Nanobody design review: lysine racemase from Oenococcus oeni

A valine in a loop of Oenococcus oeni lysine racemase marked this binding site, where the starting nanobody both packed against it and hydrogen-bonded to its backbone. No affinity measurements support this review; its structures and outcomes are all predictions.

Target sequence: EAIHRSTRIEFSKSSLAYNVQYTKQVSGAKTLWLAVKSNAYGHGLLQVSKIARECGVDGLAVSVLDEGIAIRQAGIDDFILILGPIDVKYAPIASKYHFLTTVSSLDWLKSADKILGKEKLSVNLAVDTGMNRIGVRSKKDLKDEIEFLQEHSDHFSYDGIFTHFASSDNPDDHYFQRQKNRWYELIDGLIMPRYVHVMNSGAAMYHSKELPGCNSIARVGTVVYGVEPSEGVLGPIDKLKPVFELKSALTFVKKIPAGEGISYGSKFVTSRDTWIGTLPIGYGDGWLAEYQDFQLLIDGQKCRQVGQIAMDQMMVALPHEYPIGTEVTLIGKSGKYENTLYDLHKHSGVPPWKITVAFSDRLKRMVV

Starting nanobody, 122 residues: AVQLQASGGGFVQPGGSLRLSCAASGFTFDDYAMHWFRQAPGKEREFVSAINRHGGRTSYASSVKGRFTISRDNSKNTVYLQMNSLRAEDTATYYCAAGTNRGSYTPRYDYWGQGTQVTVSS

Structure prediction before any mutation:
């Protein structure tokens, strides 16, 4: 992180806690597992994981073994689910770190049985209902896995089962209904483990009442990070709180005569004598080229970003002279105005989760 | 009183185009996602298209994707559906609806329009 410059992400603990409570309230879920994959959706794996429990999060979900190991090595003993498949040779490691471990096939279980030694693995069975990514696809294969787990209880604990909905935030819900119907068909008459978890953000917010017996656990990221999963198409857009602000400050200010080009290629040309500010953020920080011309907020006023975004810096047109050090809000509030991820999505075509995941390690992150 | 006034329907030949409009009054239009649905006689109402409040996200039923375009003009409190390459199976009453904004996720639609008839026939 570049800790000796003004450019920073301010992550709100209170907004995270609010969104957790709101998600539980809307979905009826008693248990919420927060996805912290991909550096906690760009917000910082360890800093989010450290505050999650006090925000009402009941467990963490990561995609790869190393994300889970990093959380454990930071001294966090919370519940951790590994959602992505792991190589069977690492099954003993997953056991030693106490992960609920996702398993997609009987062959994987048979191979793990041979190498676990004294270890007992907590198993989360994947059921593919139409995401077509991982998991068994037939009741016979699912039953065979469950029977194998029960027959080898010295090495396995059957603790979880899940599916993932591909279209839970789509107003056209035909595919969601197909996956839901397939899920209930597949699990009917089978022994169910302690953790039955099918609700991603869209399912939790829009479909929980359609999931009887399978709606106690919300396994969510998007909604808790303050993004309405449909961006307001299927639900109210203003009921979740943004979880962060992105801020910087002016490092140079000058008045540019009319007719002068700004930044690479001189593609923005001043139409009148214009005050221009410079701030230390660019596409090397994850403020992508697609965000060019976005309205930034300075002292409660909208100020257009002008000229091509450079790797480490960009320029903004100012309504008048501002001192060096004047704060600039890229995402967040200034006075009566607010820039949201939805505003940037509309401007750039880049969806909210891609915006935040793109933030680089150079951007300083702090909890406020 | 809340009103969603749909218009722009009519008769059109296969392959033709129509532009539907839905003018809103009685609520803060800019706060609402807008949806189009359609219902042919004897069939269930089906989703056609949706647009969020600021226009940054659109959705389409698979049967209309690539042929229909939803848009909105918040200064005129109006949502539009541009329908191109029309087919006989597009014949229906088309309804606009405002998505929920009442602090919960149910009901999913706060307001409904009365509809406008589209007929695609030779």
């Amino acid at each position: 992180e570049a800790i000796h410059r003004s450019t920073r992400i301010e992550f709100s603990k209170s907004s995270l806690a609010y969104n957790v409570q709101y998600t539980k309230q809307v979905s009826g879920a008693k248990t919420l597992w927060l996805a912290v994959k991909s550096n906690a959706y760009g917000h910082g794996l360890l800093q989010v994981s450290k505050i999650a429990r006090e925000c009402g999060v009941d467990g963490l979900a990561v995609s790869v073994l190393d994300e889970g190991i990093a959380i454990r090595q930071a001294g966090i003993d919370d519940f951790i689910l590994i959602l992505g498949p792991i190589d069977v040779k690492y099954a003993p490691i997953a056991s030693k770190y106490h992960f609920l471990t996702t398993v997609s096939s009987l062959d994987w279980l048979k191979s793990a049985d041979k190498i676990l030694g004294k270890e007992k693995l907590s198993v989360n069975l994947a059921v593919d209902t139409g995401m077509n990514r991982i998991g068994v696809r037939s009741k016979k294969d699912l039953k065979d896995e469950i029977e194998f787990l029960q027959e080898h209880s010295d090495h396995f604990s059957y603790d979880g089962i899940f599916t993932h909905f591909a279209s839970s935030d789509n107003p056209d819900d035909h595919y969601f209904q197909r996956q839901k119907n397939r899920w209930y068909e597949l699990i009917d008459g089978l022994i169910m483990p302690r953790y039955v978890h099918v609700m991603n953000s869209g399912a939790a917010m829009y479909h929980s009442k359609e999931l009887p017996g399978c709606n106690s656990i919300a396994r969510v990221g998007t909604v808790v990070y303050g993004v309405e999963p449909s961006e307001g198409v299927l639900g109210p857009i203003d009921k979740l709180k943004p979880v962060f602000e992105l801020k910087s400050a002016l490092t140079f200010v000058k008045k540019i005569p009319a007719g002068e080009g700004i930044s690479y290629g001189s593609k923005f040309v001043t139409s009148r004598d214009t005050w221009i500010g410079t701030l230390p953020i660019g596409y090397g920080d994850g403020w992508l080229a697609e965000y060019q011309d976005f309205q930034l907020l300075i002292d409660g006023q909208k100020c257009r970003q002008v000229g091509q975004i450079a790797m480490d810096q960009m320029m903004v047109a100012l309504p008048h002279e501002y001192p060096i050090g004047t704060e600039v809000t890229l995402i967040g509030k200034s006075g009566k105005y607010e820039n949201t991820l939805y505003d940037l999505h509309k401007h750039s075509g880049v969806p909210p989760w891609k915006i935040t995941v793109a933030f680089s390690d150079r951007l300083k992150r702090m909890v406020v | 009183a809340v009103q969603l006034q749909a218009s722009g329907g009519g008769f059109v030949q296969p392959g033709g185009s129509l532009r539907l409009s839905c003018a809103a009054s009685g609520f803060t239009f800019d706060d609402y996602a807008m949806h189009w649905f359609r219902q042919a006689p004897g069939k269930e109402r089906e989703f056609v298209s949706a647009i969020n409040r600021h226009g940054g996200r659109t959705s389409y039923a698979s049967s209309v994707k690539g042929r229909f375009t939803i848009s909105r003009d918040n200064s005129k409190n109006t949502v539009y559906l541009q329908m191109n390459s029309l087919r006989a199976e597009d014949t229906a009453t088309y309804y606009c609806a405002a998505g929920t904004n009442r602090g919960s996720y149910t009901p999913r639609y706060d307001y409904w329009g009365q509809g406008t008839q589209v007929t695609v026939s030779s």

Numbering runs sequentially along each chain, without an antibody scheme. The valine, target V233, lay against the binder's A33 and H35 in CDR1. Framework F47 covered target P171 and D172, while Y105 in CDR3 nestled among target Y22, V26, M205, Y206, G235 and P236 and hydrogen-bonded to E228. Each round altered the baseline, meaning the best design up to that point.

Round 1. G55F/R102Q changed a CDR2 glycine and a CDR3 arginine, neither in regular contact with the target. Judged against the baseline, the variant's predicted hold was far looser. It had no reliable binding pose, so contacts could not explain the loss or assign it to either change. Both were dropped.

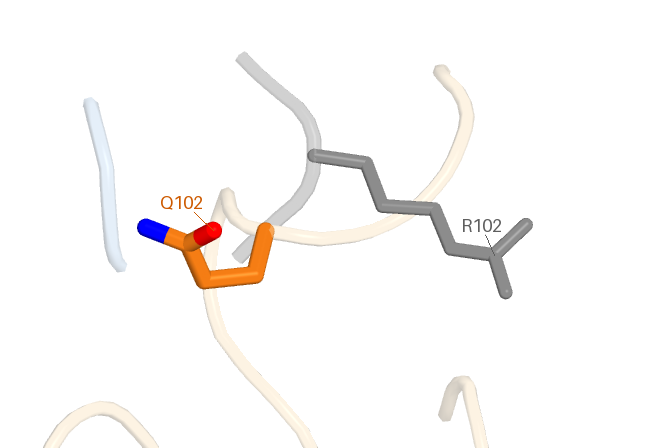
R102Q is shown with the old binder laid onto the new pose, the old side chain gray and the new orange; target residues, blue in close-ups, are too distant to appear. The close-ups each come from a single predicted structure, whose polar contacts are dashed; some don't hold up in repeat predictions, and the text doesn't count them.

Round 2. A33T/R102Q paired the same glutamine with a change at the alanine resting on target V233. This binder was predicted to underperform the baseline badly and was set aside. It could not be placed confidently on the target. Branched threonine may have crowded V233, but R102Q alone might have accounted for the loss.

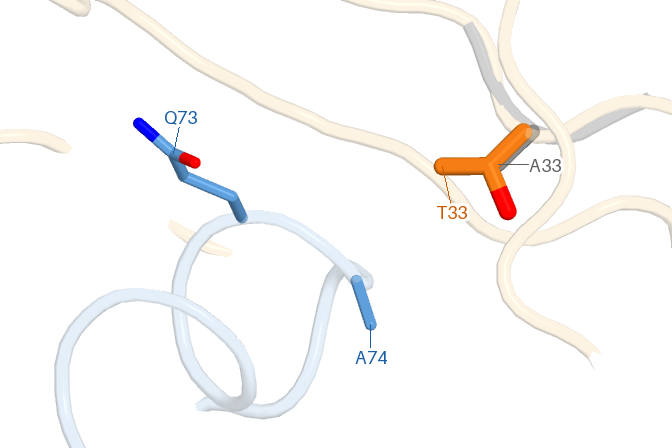
A33T is shown with target Q73 and A74, the old binder laid onto the new pose.

Round 3. N52S/R102Q combined the glutamine with a shorter side chain at CDR2's N52, which had hydrogen-bonded to the backbone of target E231. Binding-wise, the variant was modelled as severely impaired, and the baseline stood. No dependable pose emerged. Serine may have fallen short of that backbone, though its effect could not be separated from R102Q.

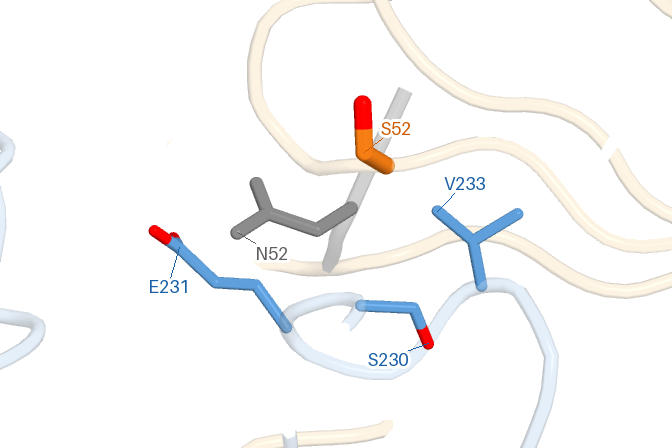
N52S is shown with target S230, E231 and V233.

Round 4. R102I changed the arginine alone, replacing a charged residue that had no steady partner with a hydrophobic one. The predicted hold was far looser than the baseline's, and arginine stayed. The pose was again uncertain, and contacts offered no explanation. Position 102 evidently mattered by itself, perhaps because positive charge suited the acidic residues of the target loop.

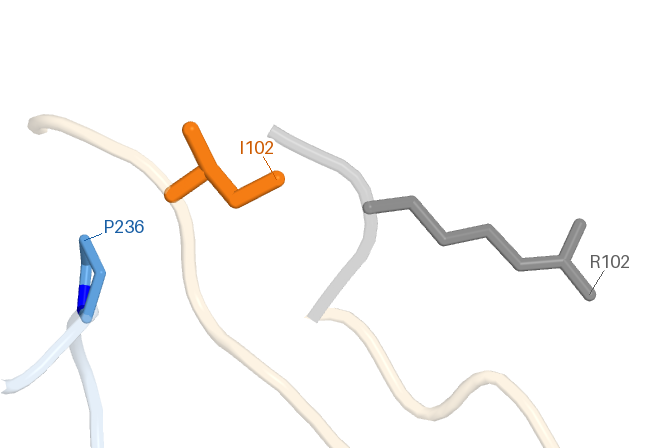
R102I is shown with target P236, the old binder superimposed on the new pose.

Round 5. R53W replaced a CDR2 arginine that lay against target I237 and formed a salt bridge with D238. The binder with R53W was predicted to outbind the baseline and took its place. Tryptophan kept the I237 contact and added target E231, G232 and Y342, suggesting that broad ring packing outweighed the salt bridge. The binder's neighbouring H54 gained contact with target H345 but lost its backbone hydrogen bond to K346.

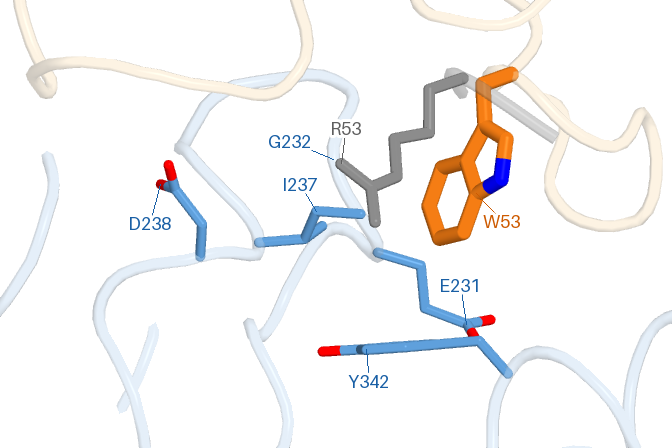
R53W is shown with target E231, G232, I237, D238 and Y342.

Round 6. H54W enlarged that histidine, which sat against target H345 and K346. Predicted binding was essentially unchanged, so the change was not kept. Tryptophan touched the same residues, its larger ring apparently adding little. New CDR3 contacts, from N101 to target G232 and from G103 to target D238, brought no clear net benefit.

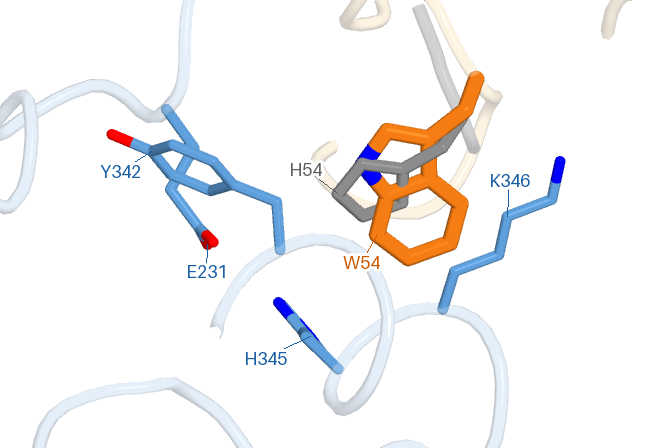
H54W is shown with target E231, Y342, H345 and K346.

Round 7. N52K put a long, charged side chain in place of the asparagine bonded to target E231's backbone. Against the baseline, the computed hold was much looser, and N52 was retained. With no trustworthy pose to inspect, one plausible reading was that lysine could not reproduce the compact amide's fit against the loop.

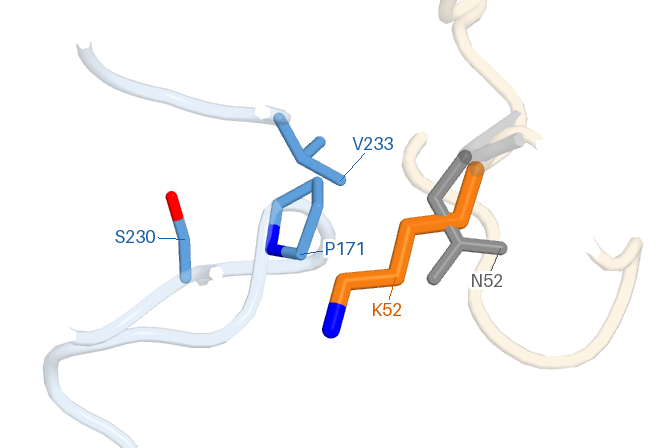
N52K is shown with target P171, S230 and V233, the old binder overlaid on the new pose.

Round 8. H54I exchanged the histidine beside target H345 and K346 for a branched aliphatic residue. This binder was expected to outbind the baseline, and H54I was carried forward with R53W. Isoleucine packed against target Y342 and K346, and its backbone hydrogen-bonded to K346. A compact nonpolar group probably fitted this helix face better than either histidine or tryptophan.

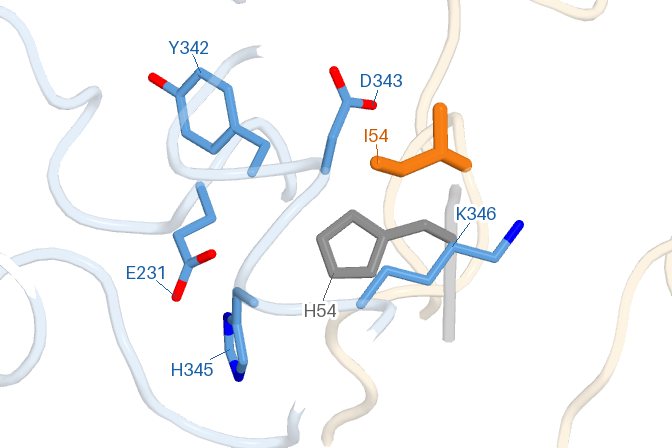
H54I is shown with target E231, Y342, D343, H345 and K346.

Round 9. G56Y/R108S changed a CDR2 glycine that grazed target H345 and K346, and a CDR3 arginine whose initial contacts with target Y206, H207 and E210 no longer held steadily. Modelled binding was impaired, and neither change was kept. Y56 hydrogen-bonded to target E231 and packed against it, Y342, H345 and K346, while S108 found no partner. Nearby contacts shifted both ways, with the binder's I54 losing target Y342 and its R57 no longer packing against E231. Tyrosine may have displaced its neighbours, or the lost charge at 108 may have mattered.

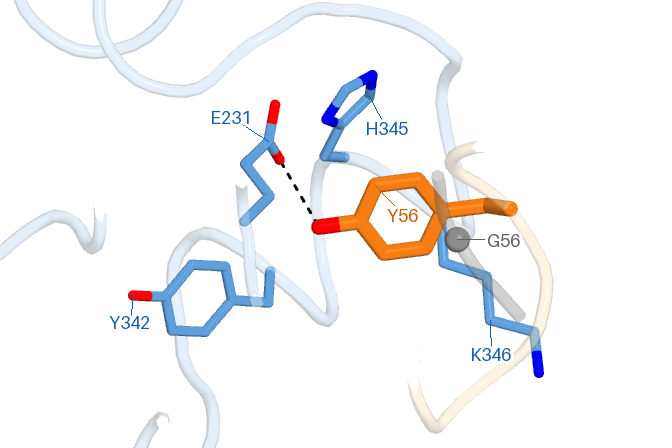
G56Y is shown with target E231, Y342, H345 and K346.

Round 10. I51W/G99R added bulk at a CDR2 isoleucine that only brushed target V233 and a CDR3 glycine without lasting contacts. The predicted hold was far looser than the baseline's, and the pair was discarded. No convincing pose was found. Either large side chain could have distorted the binding loops, but neither was tested alone.

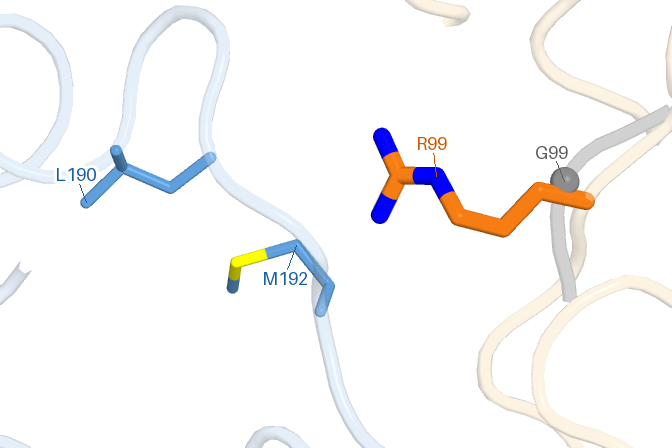
G99R is shown with target L190 and M192, the old binder laid onto the new pose.

Round 11. S59K/G99K/S104E changed a CDR2 serine resting on target P171, the same CDR3 glycine, and a CDR3 serine that skimmed target V26. The binder was predicted to outbind the baseline by a wide margin, and all three changes were adopted. K59 kept the P171 contact, reached target V233 and took over the salt bridge to target D169 from the binder's R57, which now touched H345. K99 packed against target L234, whereas E104 only grazed P236. The lysines looked the likeliest contributors, offering long packing surfaces and positive charge to an acidic site, though no change was isolated.

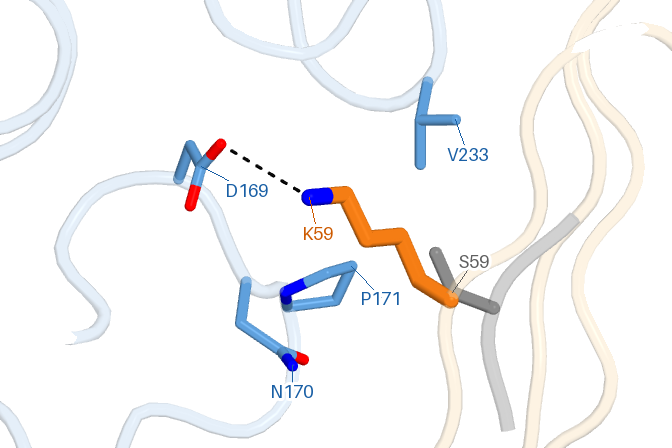
S59K is shown with target D169, N170, P171 and V233.

Round 12. Y109L replaced a CDR3 tyrosine in marginal contact with target L234. Binding-wise, the variant was computed to be about unchanged, and tyrosine stayed. Leucine made no sustained contact, suggesting a peripheral position. Elsewhere the binder's Y105 gained target L234, while some contacts with target V233 and D172 lapsed.

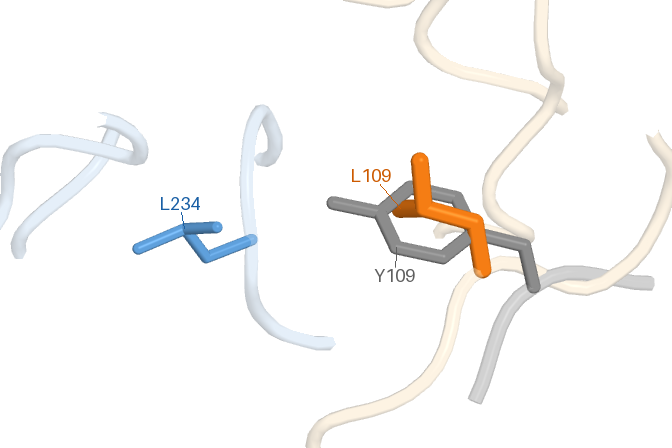
Y109L is shown with target L234.

Round 13. R102K swapped one basic residue for another, in a baseline where R102 packed against target D238 and formed a salt bridge with it. The binder with R102K roughly matched the baseline in predicted binding and was not adopted. Lysine kept the packing without the bridge. Set beside the glutamine and isoleucine variants, made in an earlier background, this suggested that charge mattered more than that particular bond.

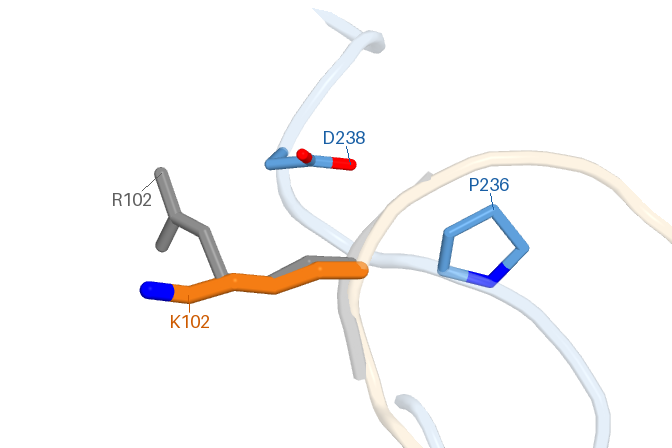
R102K is shown with target P236 and D238.

Round 14. G103F added an aromatic ring to a CDR3 glycine whose backbone hydrogen-bonded to target D238. Judged against the baseline, the modelled hold was looser, so glycine remained. F103 kept that bond and added one to target K239, but the binder's H35 stopped packing against V233, and its A61 and S62 lost D172. The bulkier, less flexible residue may have shifted how the nanobody sat.

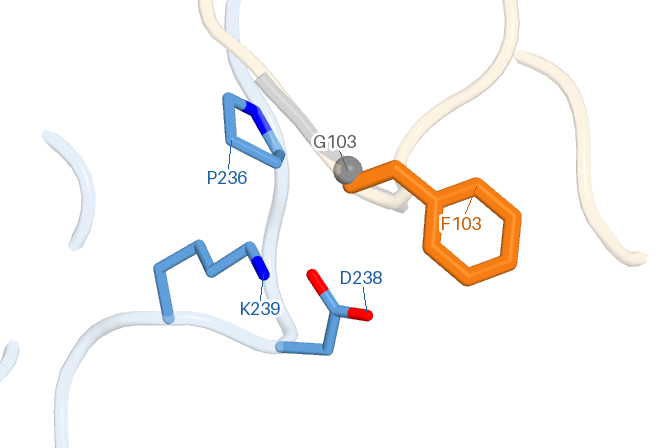
G103F is shown with target P236, D238 and K239.

The best design overall came from round 11. It carried R53W/H54I/S59K/G99K/S104E, had a confidently modelled interface and was predicted to bind far better than the start.

Final sequence: AVQLQASGGGFVQPGGSLRLSCAASGFTFDDYAMHWFRQAPGKEREFVSAINWIGGRTKYASSVKGRFTISRDNSKNTVYLQMNSLRAEDTATYYCAAKTNRGEYTPRYDYWGQGTQVTVSS

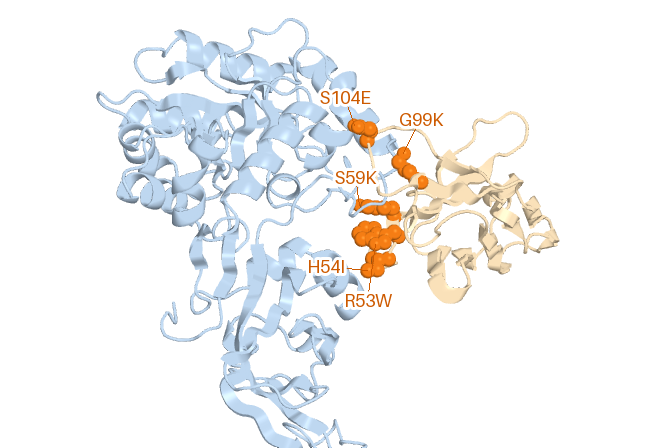
The whole final complex is shown with the target pale blue, the binder pale orange and side chains differing from the start as orange spheres.

The predictions favored a binder that gripped the target loop from E228 to D238. Binder A33 and H35 met target V233, N52 bonded to the E231 backbone, and positions 101 to 103 followed I237 and D238. The binder's aromatic F47 and Y105 supplied further packing, though neither was varied. The preferred side chains were a broad aromatic at 53, a compact hydrophobe at 54 and a positive charge at 102. Lysines at 59 and 99, facing target D169 and L234, were favored as a set with E104.

The predictions argued against neutral replacements at 102, lysine at 52 and a bulky ring at 103. A33T, I51W, N52S, G55F, G56Y, G99R and R108S fared poorly but were tried only in pairs, so their individual costs remained uncertain.